Side-chain changes in a nanobody against a bS18 alanine N-acetyltransferase

The starting design was a 120-residue nanobody (VHH) directed at the [ribosomal protein bS18]-alanine N-acetyltransferase from Gemmatimonadota.

Target sequence: MMQIENDSFSVPWSATTFQGLLRRSDADMIAAEREDRLVGYAIAWTVIDQAEIGNVAIDRAARGGGMGRLLVESMVERLRLRGVRECFLEVRESNTVAQELYRSCGFEAVGRRRGYYNEPVEDALVMRLRLAETA

Starting nanobody: QVQLQESGGGLVQPGGSLRLSCTASESISRIRLAGWYRQISGKERELVARIFSISGRTDYSDSVKGRFTITRDNTKNTVYLQMNSLKRGDTAVYYCNAVVLRGDILEDIWGQGTQVTVSS

Residues are numbered sequentially along each chain, not by an antibody scheme. All structures and binding effects described here came from computation, and none was measured.

The nanobody sat across a target strand (M29 to R34), a helix (M67 to R78) and the glycine loop just before that helix (G64 to G66). CDR3 ran along the strand, its D104 and L106 making backbone hydrogen bonds and its D104 and D108 forming salt bridges with target R78 and R34. CDR2 covered the helix and glycine loop, while nanobody L33, V99, F52 and L106 gathered around target L70. Each variant was built on, and compared with, the best design so far, called the reference.

1. The predicted binding outcome for R50K, with the starting design as the reference, was a large loss. In CDR2, R50 had donated a hydrogen bond to the backbone of target G65. The variant could not be placed reliably on the target, so its contacts were unknown. Lysine is shorter and has fewer donors, and it may have left a charge beside the glycine loop without a good partner. The change was dropped.

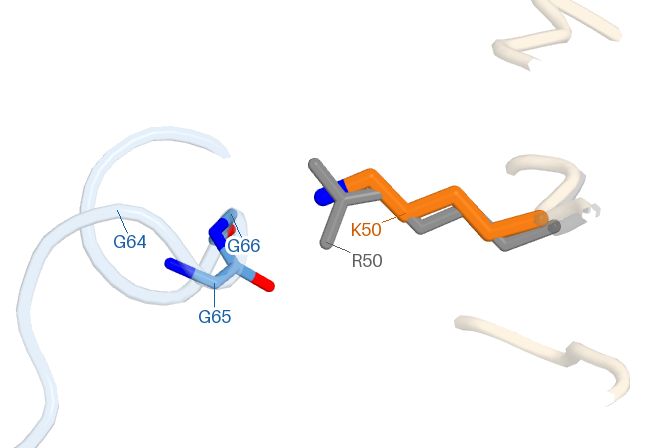
R50K laid onto the reference pose near target G64, G65 and G66, with the old side chain gray, the new one orange and target residues blue. In every panel, a dashed line is a polar contact in that particular model; the description keeps to bonds found in a majority of the models.

2. After D104S+L106F, modelled binding deteriorated sharply, and no dependable pose emerged. Both CDR3 residues had paired with the target strand. D104 had also engaged target Q19 and R78, and the L106 side chain had nestled among target I30, A32, L70 and L71. Serine may have been too short to reach R78, or phenylalanine too bulky for that hollow. The effects could not be separated, and neither change was kept.

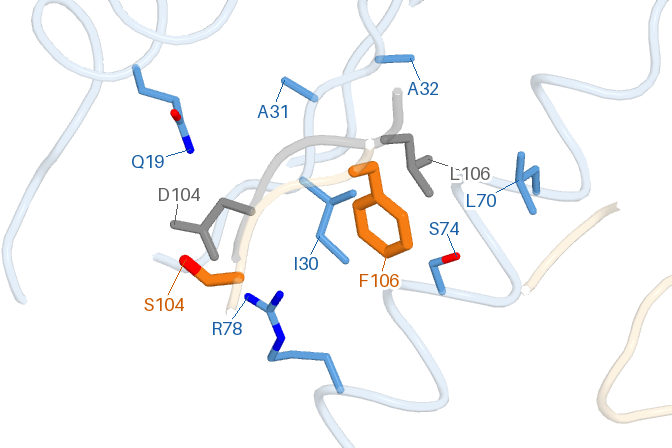
D104S+L106F laid onto the reference pose, with target Q19, I30, A31, A32, L70 and R78.

3. Between the reference and the E107R variant, the better predicted binder was the variant. CDR3 E107 had only grazed target E33, whereas arginine lay against it and formed a salt bridge. Replacing an acid with a complementary charge beside this glutamate probably accounted for the gain. E107R was carried forward.

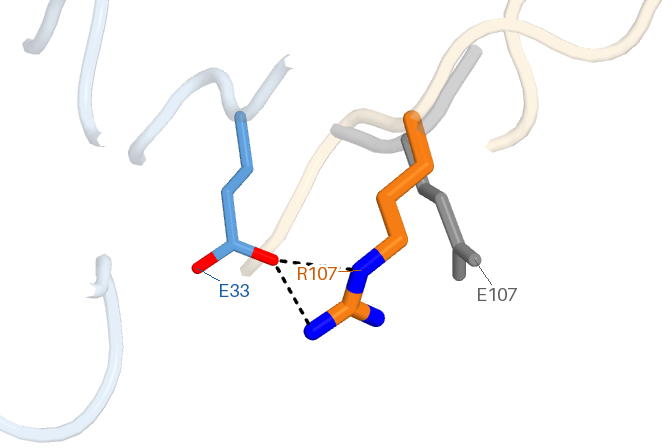
E107R beside target E33.

4. The D104N variant kept about the same predicted affinity. Asparagine preserved the backbone pairing with target A31 and held R78 through a hydrogen bond instead of a salt bridge, though the bond to target Q19 disappeared. This suggested that a neutral side chain of similar shape could serve, provided it still reached R78. The reference retained D104.

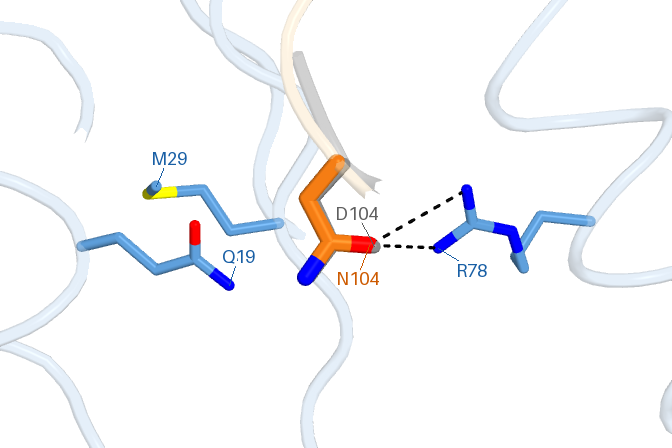
D104N with target Q19, M29 and R78.

5. In the I105V variant, the computed association with the target was about as strong as in the reference. Isoleucine at this CDR3 position had rested on target A15, and the smaller valine leaned on target E33 instead. One modest contact seemed to substitute for another, and the reference stood.

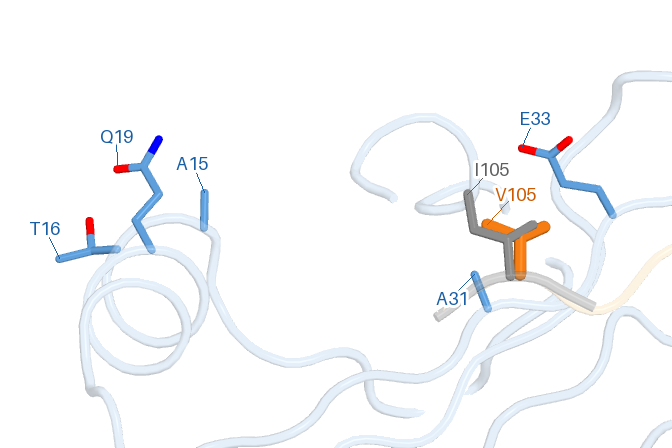
I105V with target A15, Q19, A31 and E33.

6. For L101F+D104T, binding was expected to be weaker than the reference's. CDR3 L101 had hardly reached target I30 and R78, and phenylalanine made fuller contact, with I30 and S74. Threonine kept the hydrogen bonds to target Q19 and A31 but lost the salt bridge to R78, and the backbone of nanobody G103 let go of R78 as well. Releasing that arginine plausibly outweighed the new packing, although the ring could also have contributed to the loss. Both changes were discarded.

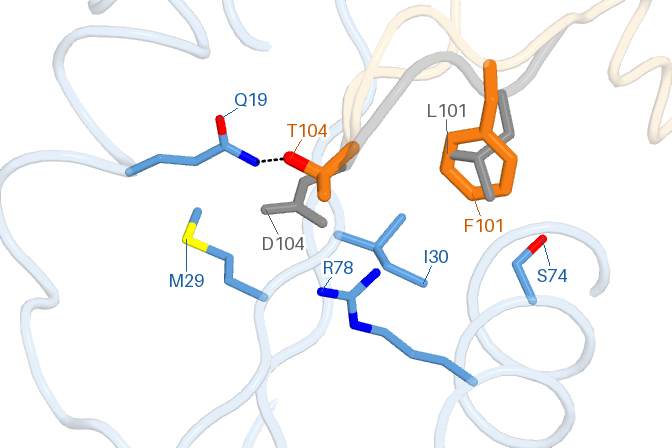
L101F+D104T with target Q19, M29, I30, S74 and R78.

7. For S53L, the predicted outcome relative to the reference was a gain. Neither serine nor leucine at this CDR2 position touched the target consistently, so the contacts did not explain the result. An effect on the shape of the loop, between the contacting residues F52 and I54, was one possibility. S53L joined E107R in the reference.

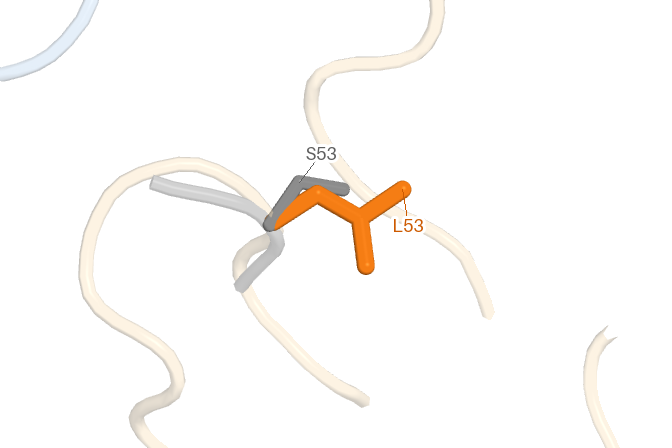
S53L, with no target residue close enough to be drawn.

8. With R50L, modelled binding improved. Leucine gave up arginine's hydrogen bond to target G65 and lay against that glycine instead. Nearby, nanobody F52 picked up contact with target L70 and E73, and L106 with target L71, while I54 drew away from E73. Glycine leaves the backbone exposed to close approach, and a compact nonpolar neighbor may have let the nanobody settle better onto the helix. The hydrogen bond was evidently dispensable, so its loss alone could not explain the lysine result. R50L was kept.

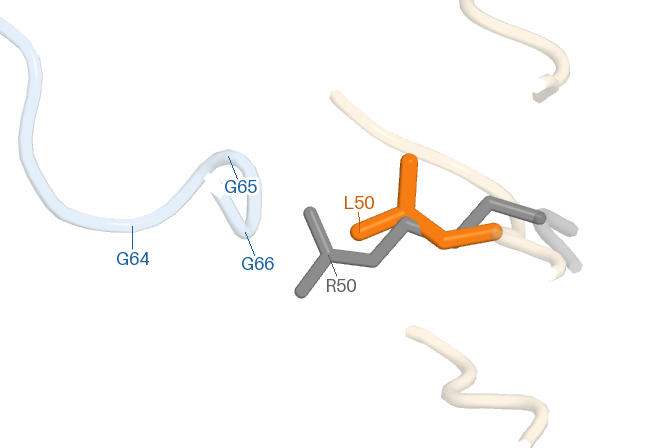
R50L with target G64, G65 and G66.

9. When R32A+F52E was set against the reference, the reference was by far the better predicted binder. Nanobody position 32, in CDR1, touched target L70 as either arginine or alanine. F52 had spread over target G66, R69, L70 and E73, whereas glutamate formed a salt bridge with R69 but sat close to the like-charged E73. Nanobody I54 lost target E77 and S55 lost its hydrogen bond to E73, while L33 and V99 gained contact with target G66 and M67. Exchanging a broad ring for an acid probably unsettled CDR2, but R32A could have been costly too. Neither was adopted.

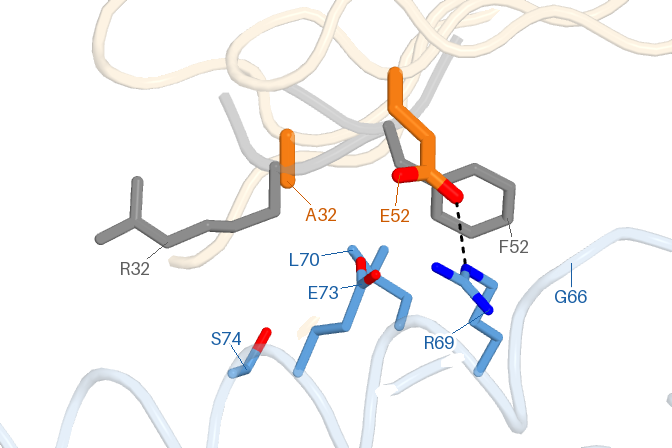
R32A+F52E with target G66, R69, L70, E73 and S74.

10. The L50H variant lost predicted affinity. Histidine lay against target G65 just as leucine had, so the contacts offered no clear cause. A rigid, polar ring may have fitted the glycine loop less comfortably than an aliphatic side chain. L50 stayed.

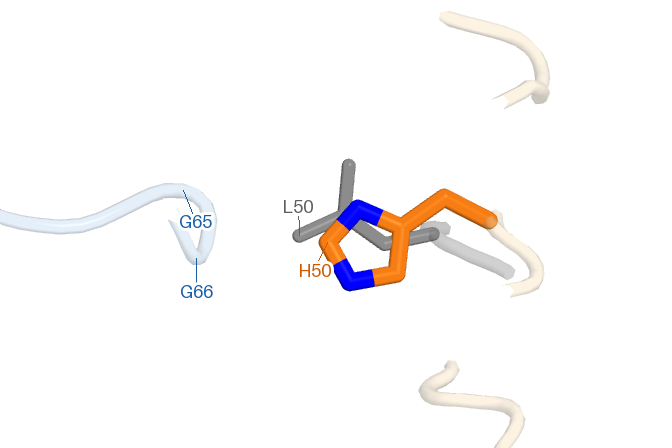
L50H with target G65 and G66.

11. In the R32I variant, the modelled interaction was much weaker than in the reference. Isoleucine still touched target L70, and the contacts left the size of the loss unexplained. Arginine may have supported the CDR1 conformation or supplied a useful charge. The result also made it less safe to blame F52E alone in variant 9. R32 was retained.

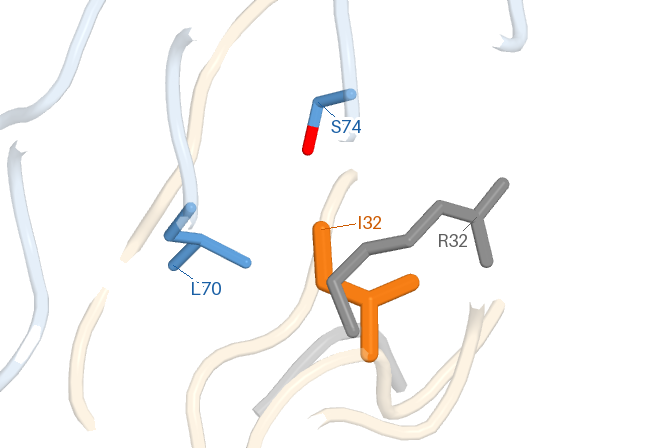
R32I with target L70 and S74.

12. For V99F+I105T, binding was expected to be stronger than the reference's. In CDR3, V99 had touched only target L70, while phenylalanine also reached R34 and M67, spanning strand and helix. Threonine traded contact with target A15 for E33. Nanobody D108 gained hydrogen bonds to the backbone of target E33 and E35, and I54 regained E73. In exchange, F52 lost target E73, D104 lost Q19 and L106 lost L71. Better filling by the ring and longer strand pairing were plausible reasons, but neither change was tested alone. Both entered the reference.

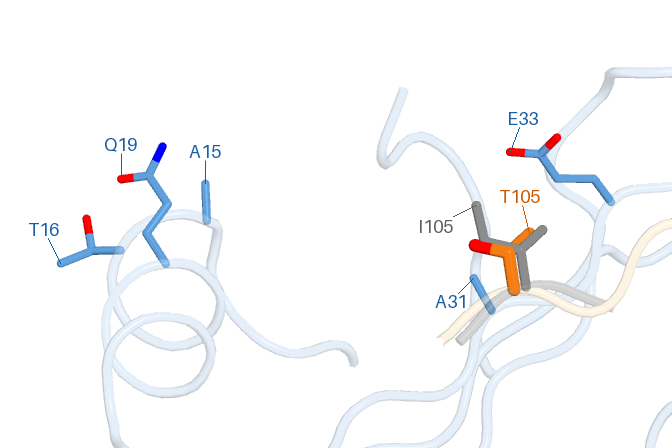
The I105T change of V99F+I105T, with target A15, Q19, A31 and E33.

13. The computed outcome for R57F+T105I, against the updated reference, was a wash. CDR2 R57 had lain against target R69 despite their like charges, and phenylalanine kept the contact without the repulsion. Isoleucine touched both target A15 and E33, and nanobody L50 renewed its contact with G65. These apparent advantages brought no net gain, so either both positions were tolerant or their effects cancelled. The reference was unchanged.

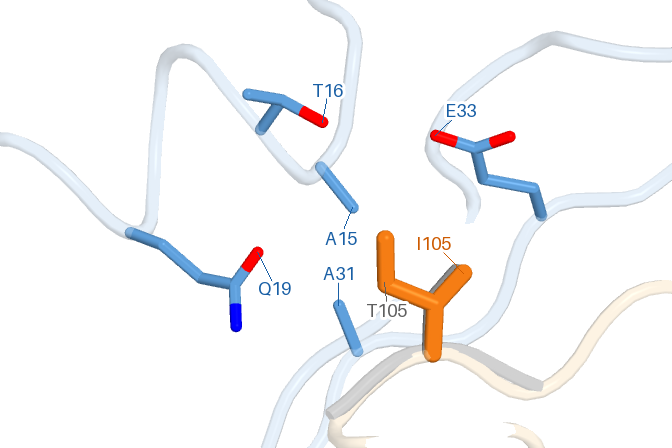
The T105I change of R57F+T105I, with target A15, Q19, A31 and E33.

14. Following I54V, predicted binding remained comparable. Isoleucine in CDR2 had rested on target E73 and E77, and valine reached only E77. The contact with E73 therefore seemed to contribute little. The reference kept I54.

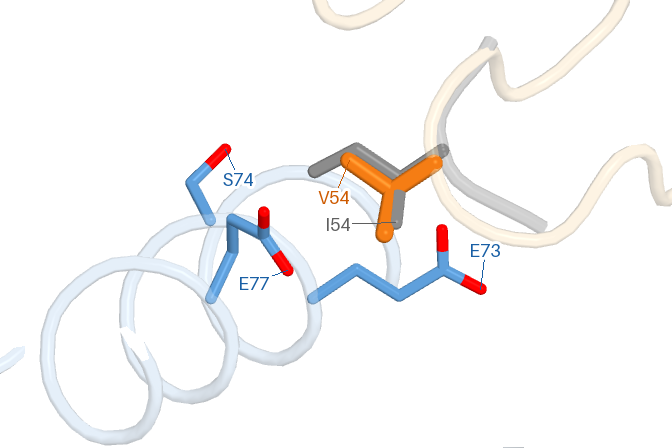
I54V with target E73, S74 and E77.

15. Of the L101Q+L106R variant and the reference, the reference was predicted to bind far better. The variant had no reliable pose. L101 had only brushed the target, but L106 had sat among target I30, A32 and L70 while its backbone paired with A31 and E33. Forcing a long, charged side chain into that nonpolar hollow was the likelier cause, although L101Q was not tested separately. Neither change was kept.

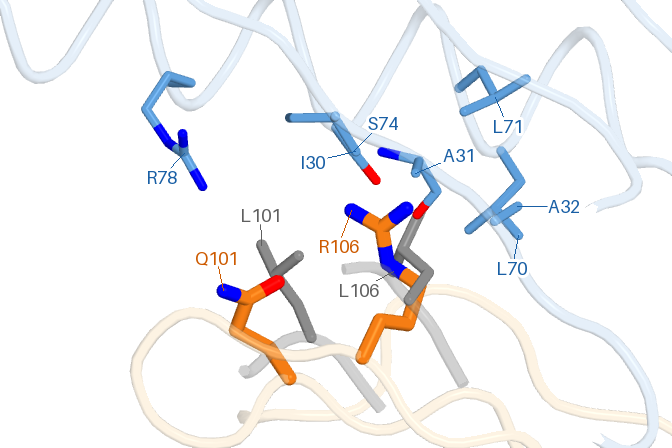
L101Q+L106R laid onto the reference pose, with target I30, A31, A32, L70, L71 and R78.

The best design overall was variant 12, carrying R50L+S53L+V99F+I105T+E107R. It was predicted to bind far better than the starting design, and its interface was modelled with confidence. Framework residues also took part, with Y37 hydrogen bonding to target R34 and W110 to target E35.

Final nanobody: QVQLQESGGGLVQPGGSLRLSCTASESISRIRLAGWYRQISGKERELVALIFLISGRTDYSDSVKGRFTITRDNTKNTVYLQMNSLKRGDTAVYYCNAFVLRGDTLRDIWGQGTQVTVSS

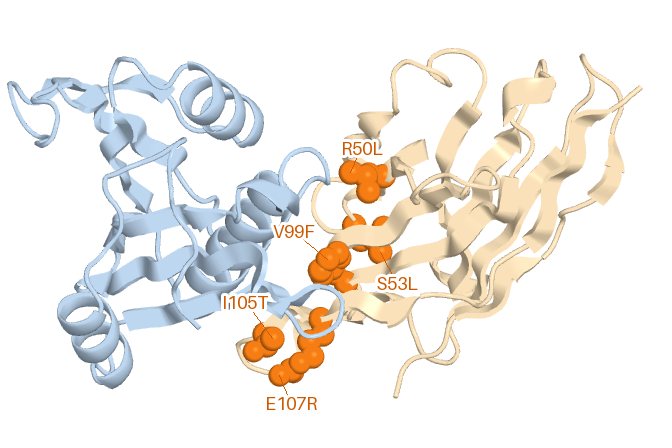
The whole final complex, with the target pale blue, the nanobody pale orange and the side chains that differ from the start as orange spheres.

For this target, the predictions favored a CDR3 paired with the A31 to E33 strand, together with nonpolar cover over target L70 from nanobody L33, F52, F99 and L106. Along CDR3 they favored aspartate or asparagine at 104 to hold target R78, leucine at 106, and arginine at 107 opposite target E33, with D108 facing target R34 throughout. Phenylalanine at 99 helped in combination with T105. In CDR2, leucine was preferred at 50, beside the glycine loop, and at 53, for unclear reasons. Nanobody positions 54 and 105 tolerated valine, and 57 accepted phenylalanine alongside T105I.

The predictions argued against lysine or histidine at nanobody position 50 and against replacing R32. On the less certain evidence of paired changes, they also disfavored an acid at 52, serine or threonine at 104, and a bulky or charged side chain at 106.